# An antibody Fv against a halobacterial ArsR family transcriptional regulator

Target sequence: MSDAGRFDQVLEGLADPYRRQLLLALIEHNPQDDDDPDPLNIHPEGDDAHSKLNIYMGHLPKLDKMGIIEWDEDEDEIIKGPDWEEFEPLLRLIAEHKDELPKEWFEETDTD

Starting Fv, with heavy (HC) and light (LC) chains each numbered sequentially: VH: DVQLQESGPSLVKPSQTLSLTCSVTGDSVTSNSWSWIRKFPGNRLEYMGYVDVDGNALYNPSLKSRISITRDTSKNQYYLDLNSVTTEDTATYYCANRKGKYWGQGTLVTVSA VL: DIVLTQSPATLSVTPGNSVSLSCRASQSVYFFLHWYQQKSHESPRLLIKFANKLVSGIPSRFSGSGSGTDFTLSINSVETEDFGMYFCQQDLQWPLTFGGGTKLEIK

Structure prediction before any mutation:
Amino acid sequence: MSDAGRFDQVLEGLADPYRRQLLLALIEHNPQDDDDPDPLNIHPEGDDAHSKLNIYMGHLPKLDKMGIIEWDEDEDEIIKGPDWEEFEPLLRLIAEHKDELPKEWFEETDTD
Amino acid sequence: DVQLQESGPSLVKPSQTLSLTCSVTGDSVTSNSWSWIRKFPGNRLEYMGYVDVDGNALYNPSLKSRISITRDTSKNQYYLDLNSVTTEDTATYYCANRKGKYWGQGTLVTVSA
Amino acid sequence: DIVLTQSPATLSVTPGNSVSLSCRASQSVYFFLHWYQQKSHESPRLLIKFANKLVSGIPSRFSGSGSGTDFTLSINSVETEDFGMYFCQQDLQWPLTFGGGTKLEIK
């Protein structure tokens, strides 16, 4: 895989507001710290079927397949995946400058 | 090791407000979504509602405006208030995390004149 | 609301035999179906998540299967500590709902 193809994969991983929120939360996540919530406890919506299907049948499998996360389906938890370091530089850059970016880039659009 | 403990009255009169406390140890009340679930006589379970990590609550429509779930981060507790109770609210009340991994021991609340 | 119908209501079994408990949903819940055990005077205990994912620490004699509307909890070689109530719970759509339960008792 070329370096250009890897960057396109990084951008693909970030091409959704929920995925951006999830991955930004994962940056400083410490799974061995009981006081640090698993990022899957951060819900952009309540318990509606549409959101749950998108997360569990779309977003999590996609990020896991890309190597960004490891999704422990049994514990319903995520940790940084084997290719996390390929995504981390851009994620940290975004996190450091998040206040300078449009807020709507990190919010799901309310679509009924 | 996360532990949950319900506390509150075991007997409440009809039309009063049922108020219960769940004390959380081993985890921060802000680090999880926390639920109230009740079991009626006859073994029927009802998911009453929960408060999420942001402090927003979601309630079972069957309880409408009678239910309130709140939390106190300084005491590491969350609460159930159920207004205008009737004998049909007699049940064992459990606190639990939203995903069902941690449960309190349950507290029987009887609504009787 | 999504209604979960569990059958049978009561299941009598001699320890050592295997059993299957049924849960049927009024509409598809995909794999968002969990199983709980509740013994007398105890709180519910999560056994199976997402239809077939055994929770850490639960004996391997427990297993789950199914998707959509029809789900099964199987207990291979029932032990005396397994007697009690078993509930399914859907986790797709609010309000979250439980089945009516199956009582597993000694024959």

All structures and binding changes here are computed predictions, not measurements.

## Target N41 and the K52–M57 helix

Q: What is the predicted consequence of HC S33→I for binding?

A: Enhanced binding. This CDR-H1 serine has no steady contact with the target, while isoleucine just reaches target N41. The larger, nonpolar side chain may fill a little empty space, though so faint a contact explains little. The mutant becomes the current lead.

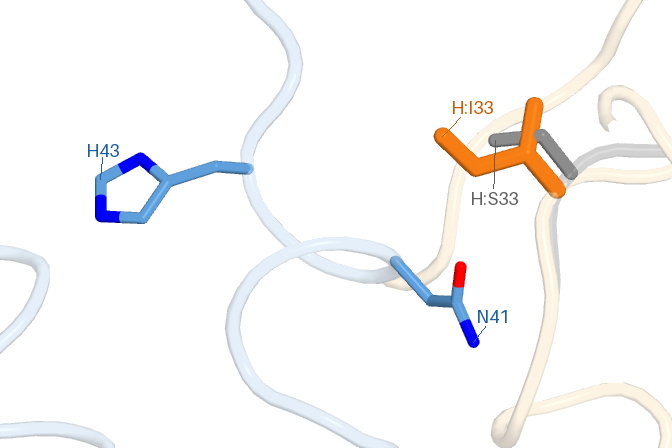
HC S33→I beside target N41 and H43, with the old side chain gray, the new one orange and target residues blue. These views use one predicted model apiece and draw its polar contacts as dashes; some don't hold up in repeat predictions, and the text doesn't count them.

Q: Is LC F32→L predicted to bind more strongly than the current lead, or more weakly?

A: Neither; it binds about equivalently in the model. The CDR-L1 phenylalanine rests against target K52 and Y56, and leucine keeps only Y56. A smaller hydrophobic side chain seems sufficient here. The lead stays as it is.

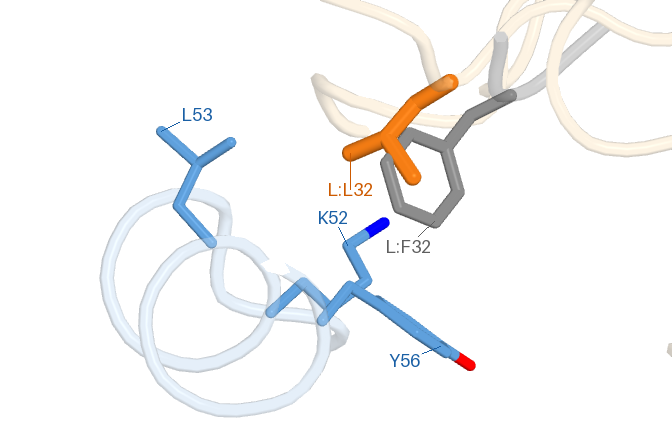
LC F32→L with target K52, L53 and Y56.

Q: Do HC S31→K, HC D52→I, LC F32→Q and LC L92→Y together leave predicted binding intact?

A: No, they impair it severely, and the mutant is dropped. In the lead, HC S31 and HC D52 lie against target P37 and P44, respectively. LC F32 covers target K52 and Y56, and LC L92 meets target A49 and L53. The mutant cannot be placed reliably, so its contacts are unknown. Polar glutamine may suit the helix face poorly, but any of the changes could be responsible.

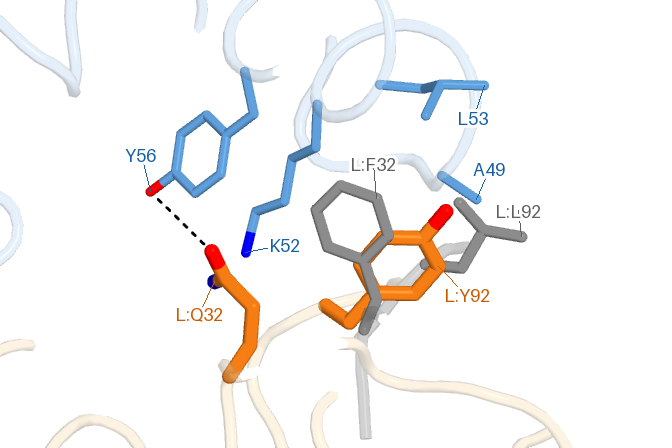
LC L92→Y and LC F32→Q with target A49, K52, L53 and Y56.

Q: How do HC D52→R, LC F31→R and LC D91→G together affect predicted binding?

A: They reduce it greatly, so none is kept. LC D91, in CDR-L3, forms a salt bridge with target K52, and glycine retains only the backbone hydrogen bond. LC F31 lies over target Y56 and M57, whereas arginine pairs with target E73, and LC K53 loses its own bridge to that residue. HC R52 merely skims target H43 to G46, where aspartate rested on P44. The new charge pair apparently cannot repay the lost bridges and hydrophobic contact.

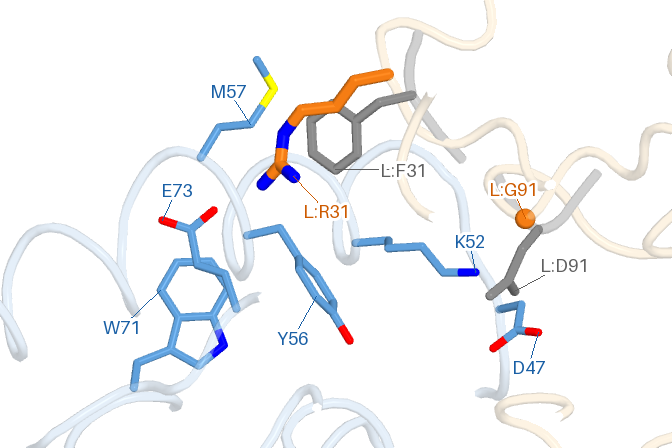
LC F31→R and LC D91→G with target D47, K52, Y56, M57, W71 and E73.

Q: With HC S31→G, LC F32→Y and LC D91→Y, is the predicted binder stronger or weaker than the current lead?

A: Far weaker, and it is set aside. No dependable binding arrangement emerges. Glycine removes the side chain beside target P37, and LC Y32 adds a hydroxyl near target K52 and Y56. LC Y91 cannot supply the negative charge that pairs with target K52. Both mutants lacking LC D91 fare badly, which suggests that this bridge matters, although both carry other changes.

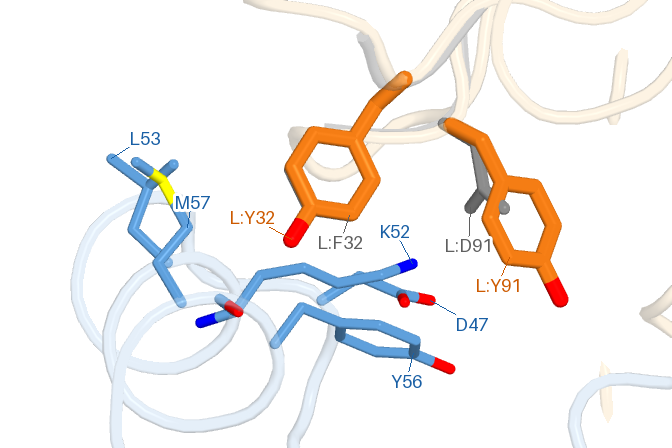
LC F32→Y and LC D91→Y, laid onto the earlier design's pose, with target D47, K52, L53, Y56 and M57.

## The acidic stretches at target D34–D36 and E73–D76

Q: Does predicted binding survive HC S31→W, HC K99→R and LC K49→R?

A: Yes, and it improves. HC S31 touches only target P37, while tryptophan spreads along D35, D36 and P37 of that loop. In CDR-H3, HC R99 stays against target D76 and hydrogen-bonds to target N41, but gives up the lysine's salt bridge and hydrogen bond to D76.

At the framework position, LC R49 keeps the hydrogen bond to the backbone of target D74 and shifts its packing from D74 and E75 to E75 and D76. The backbone of LC S56 also gains a hydrogen bond to target E75. The broad tryptophan ring is a plausible contributor, but the credit cannot be divided. All three changes enter the current lead.

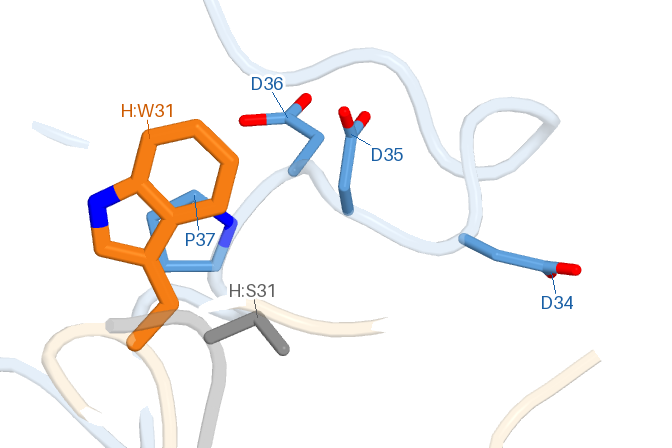
HC S31→W with target D34, D35, D36 and P37.

Q: What does LC F50→R mean for predicted binding?

A: It is essentially unaltered. This CDR-L2 phenylalanine sits against target Y56 and D76. Arginine keeps the Y56 contact, forms a salt bridge with D76 and hydrogen-bonds to the backbone of target E73. LC R49 also gains a bridge to D76. However, LC R49 and LC S56 lose their hold on target E75, and HC V53 leaves target N41. Gains and losses seem to cancel, and the lead keeps phenylalanine.

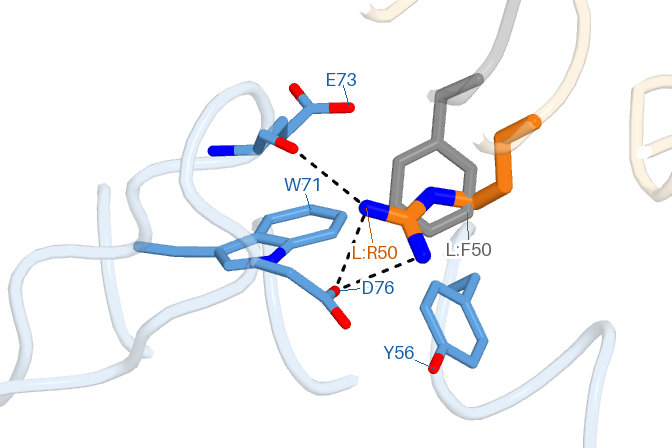
LC F50→R with target Y56, W71, E73 and D76.

## Target D47 and the periphery

Q: Which better describes the prediction for HC L58→R, LC Y30→D and LC W94→F together: stronger or weaker binding?

A: Weaker, so the changes are discarded. HC L58 and LC W94 both press against target D47. The arginine instead hydrogen-bonds to its backbone, and the smaller phenylalanine only grazes it. LC D30 still reaches target L53 but loses the tyrosine's contact with target M57. Thinner packing at both sites is a reasonable explanation, without singling out a change.

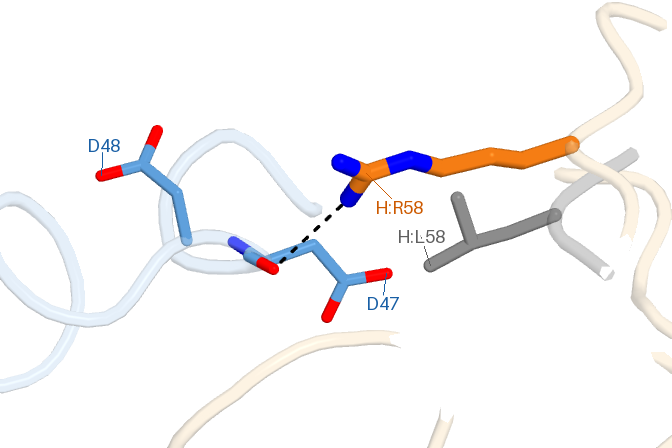
HC L58→R with target D47 and D48.

Q: Does HC G26→L leave predicted binding intact?

A: Yes, essentially untouched. This CDR-H1 glycine only brushes target D34, and leucine finds no lasting partner. The position appears too peripheral for added bulk to help, and the lead is unchanged.

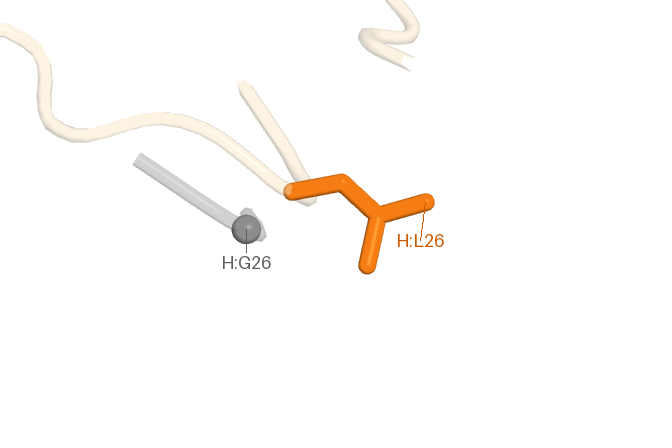
HC G26→L, with no target residue close enough to be drawn.

Q: What is the expected effect of HC Y50→F on binding?

A: Reduced binding. Both rings lie against target D47 from CDR-H2, but only tyrosine can donate a hydrogen bond to it. A new contact between LC L92 and target K52 does not compensate. Since the change removes just a hydroxyl, the lost hydrogen bond is the likely cause: a carboxylate enclosed by an interface needs polar partners. Tyrosine stays.

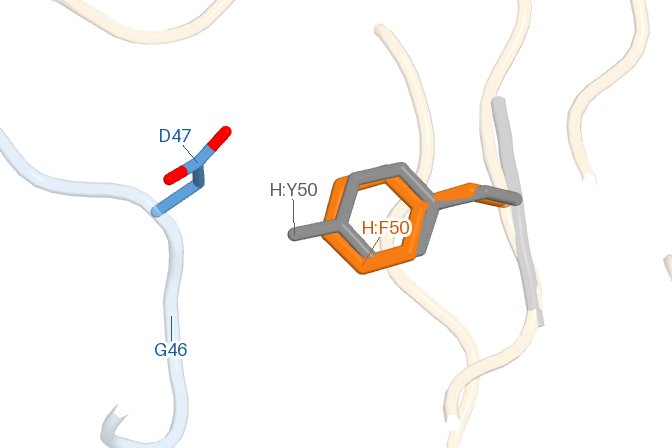
HC Y50→F with target G46 and D47.

Q: Is the mutant with LC F50→L, LC S56→N, LC W94→D and LC L96→E a stronger or weaker predicted binder than the current lead?

A: A much weaker one, and it is not kept. LC L50 touches target D76 but no longer Y56, and LC N56 loses the hydrogen bond to target E75. LC D94 scarcely reaches target D47, where tryptophan packed. LC E96 loses the leucine's faint contacts with target D47 and K52.

HC Y50 also loses both its packing and its hydrogen bond to target D47. The added carboxylates may repel that acidic residue, though the other changes could share the blame.

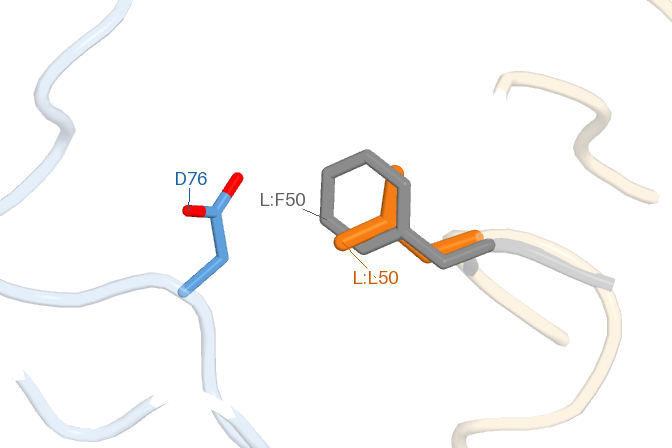
LC F50→L with target D76, the old binder laid onto the new pose.

## The light chain over target L53, Y56 and E73

Q: Is predicted binding preserved with LC Y30→D, LC F50→Y and LC L54→I?

A: No, it is badly impaired, and the lead stands. LC D30 again keeps target L53 and loses M57. LC Y50 rests against target Y56 and hydrogen-bonds to it, but leaves target D76. LC I54 loses a marginal contact with target D74. Elsewhere, LC R49 and LC S56 let go of target E75, and HC V53 of target N41.

Both mutants with LC D30 do worse, consistent with a short, charged side chain being a poor cover for leucine and methionine. That change is not tested alone, however.

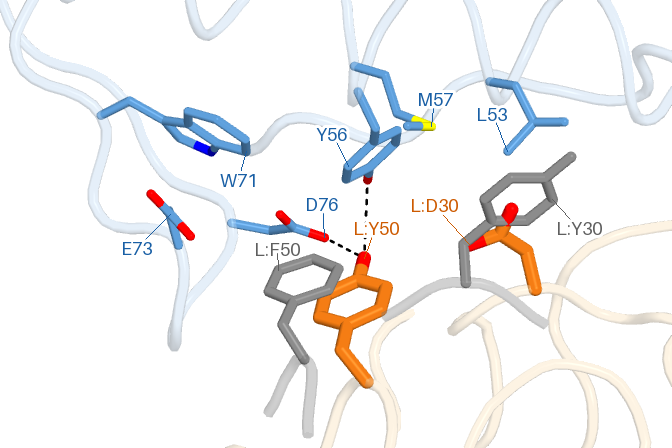
LC F50→Y and LC Y30→D with target L53, Y56, M57, W71, E73 and D76.

Q: How does predicted binding respond to LC L92→F?

A: It is about the same. Both side chains meet target A49 and L53 from CDR-L3. The mutant adds a backbone hydrogen bond to target K52, but HC V53 loses target N41 and HC D1 comes near the like-charged target D34. The patch seems to accept either hydrophobic residue, and leucine is retained.

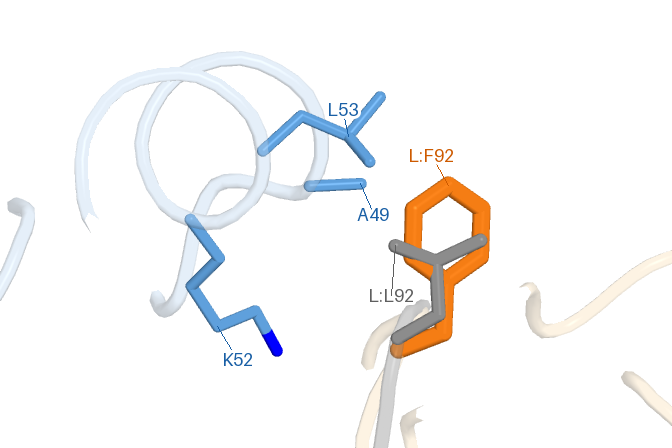
LC L92→F with target A49, K52 and L53.

Q: Do HC T30→R, LC F32→L, LC N52→D and LC K53→R give a stronger or a weaker predicted binder?

A: A stronger one, which becomes the current lead. HC R30 just reaches target D35, where threonine had no steady contact. Nearby, HC S28 gains a backbone-to-backbone hydrogen bond with target D34, and HC W31 a hydrogen bond to D35. LC R53 keeps the lysine's salt bridge with target E73, though not its contact with D74. LC R49 gains a bridge to target D76 while losing D74 and E75.

LC L32 keeps target Y56 but gives up K52 and L53, and LC position 52 has no steady contact before or after. LC F32→L was neutral alone in an earlier lead, so the gain may come from the firmer hold on the acidic stretches. No single change can be credited.

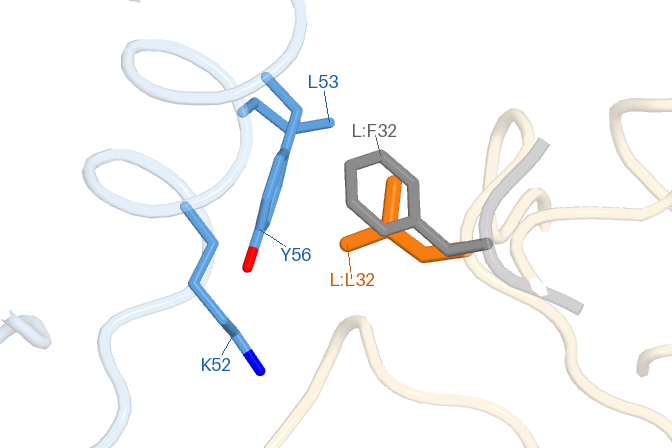
LC F32→L with target K52, L53 and Y56.

Q: Does LC F50→R, made in this lead, leave predicted binding intact?

A: No, it impairs it greatly, and phenylalanine stays. As before, arginine keeps the contact with target Y56, bridges to D76 and hydrogen-bonds to the backbone of E73. This time, however, the distant CDR-H1 contacts rearrange. HC S28 loses target D34, and HC W31 leaves target D35 for E28 and H29.

The local contacts do not explain the difference. Perhaps the ring matters more once LC F32 has also been replaced beside target Y56. A change tolerated in one design need not be tolerated in the next.

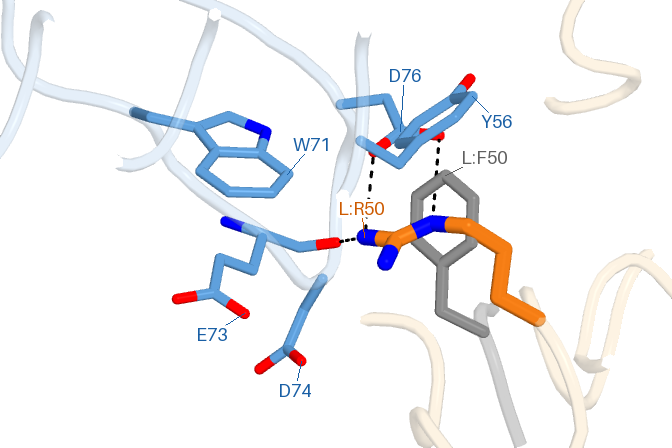
LC F50→R with target Y56, W71, E73, D74 and D76.

## What the target wants

The best design carries HC T30→R, S31→W, S33→I and K99→R, together with LC F32→L, K49→R, N52→D and K53→R. It has a confidently modelled interface and is predicted to bind far better than the starting Fv.

Final sequence: VH: DVQLQESGPSLVKPSQTLSLTCSVTGDSVRWNIWSWIRKFPGNRLEYMGYVDVDGNALYNPSLKSRISITRDTSKNQYYLDLNSVTTEDTATYYCANRRGKYWGQGTLVTVSA VL: DIVLTQSPATLSVTPGNSVSLSCRASQSVYFLLHWYQQKSHESPRLLIRFADRLVSGIPSRFSGSGSGTDFTLSINSVETEDFGMYFCQQDLQWPLTFGGGTKLEIK

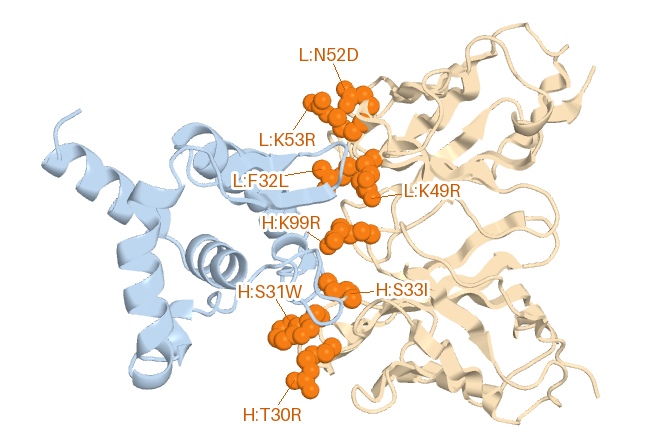
The whole final complex, with the target pale blue, the binder pale orange and side chains that differ from the start as orange spheres.

Around target D47, the predictions favor a hydrogen-bond donor at HC Y50, the clearest single-residue requirement. The best design supports it with a salt bridge from HC R98 and packing from HC L58 and LC W94.

On the target helix from A49 to M57, they favor hydrophobic cover: rings at LC Y30, F31 and F50, and either leucine or phenylalanine at LC 32 and 92. The exception is target K52, which pairs with acidic LC D91.

For the acidic stretches, they favor positive partners, with LC R53 at target E73 and both LC R49 and HC R99 at target D76. HC W31 offers a broad surface to target D35–P37, and HC I33 rests against target N41 and H43. Apart from HC I33, these gains come from grouped changes.

The predictions argue against removing the hydroxyl of HC Y50 and, less directly, against replacing LC D91 or adding acids near target D47. They also discourage exchanging the light chain's rings for charged side chains, even when a new salt bridge results.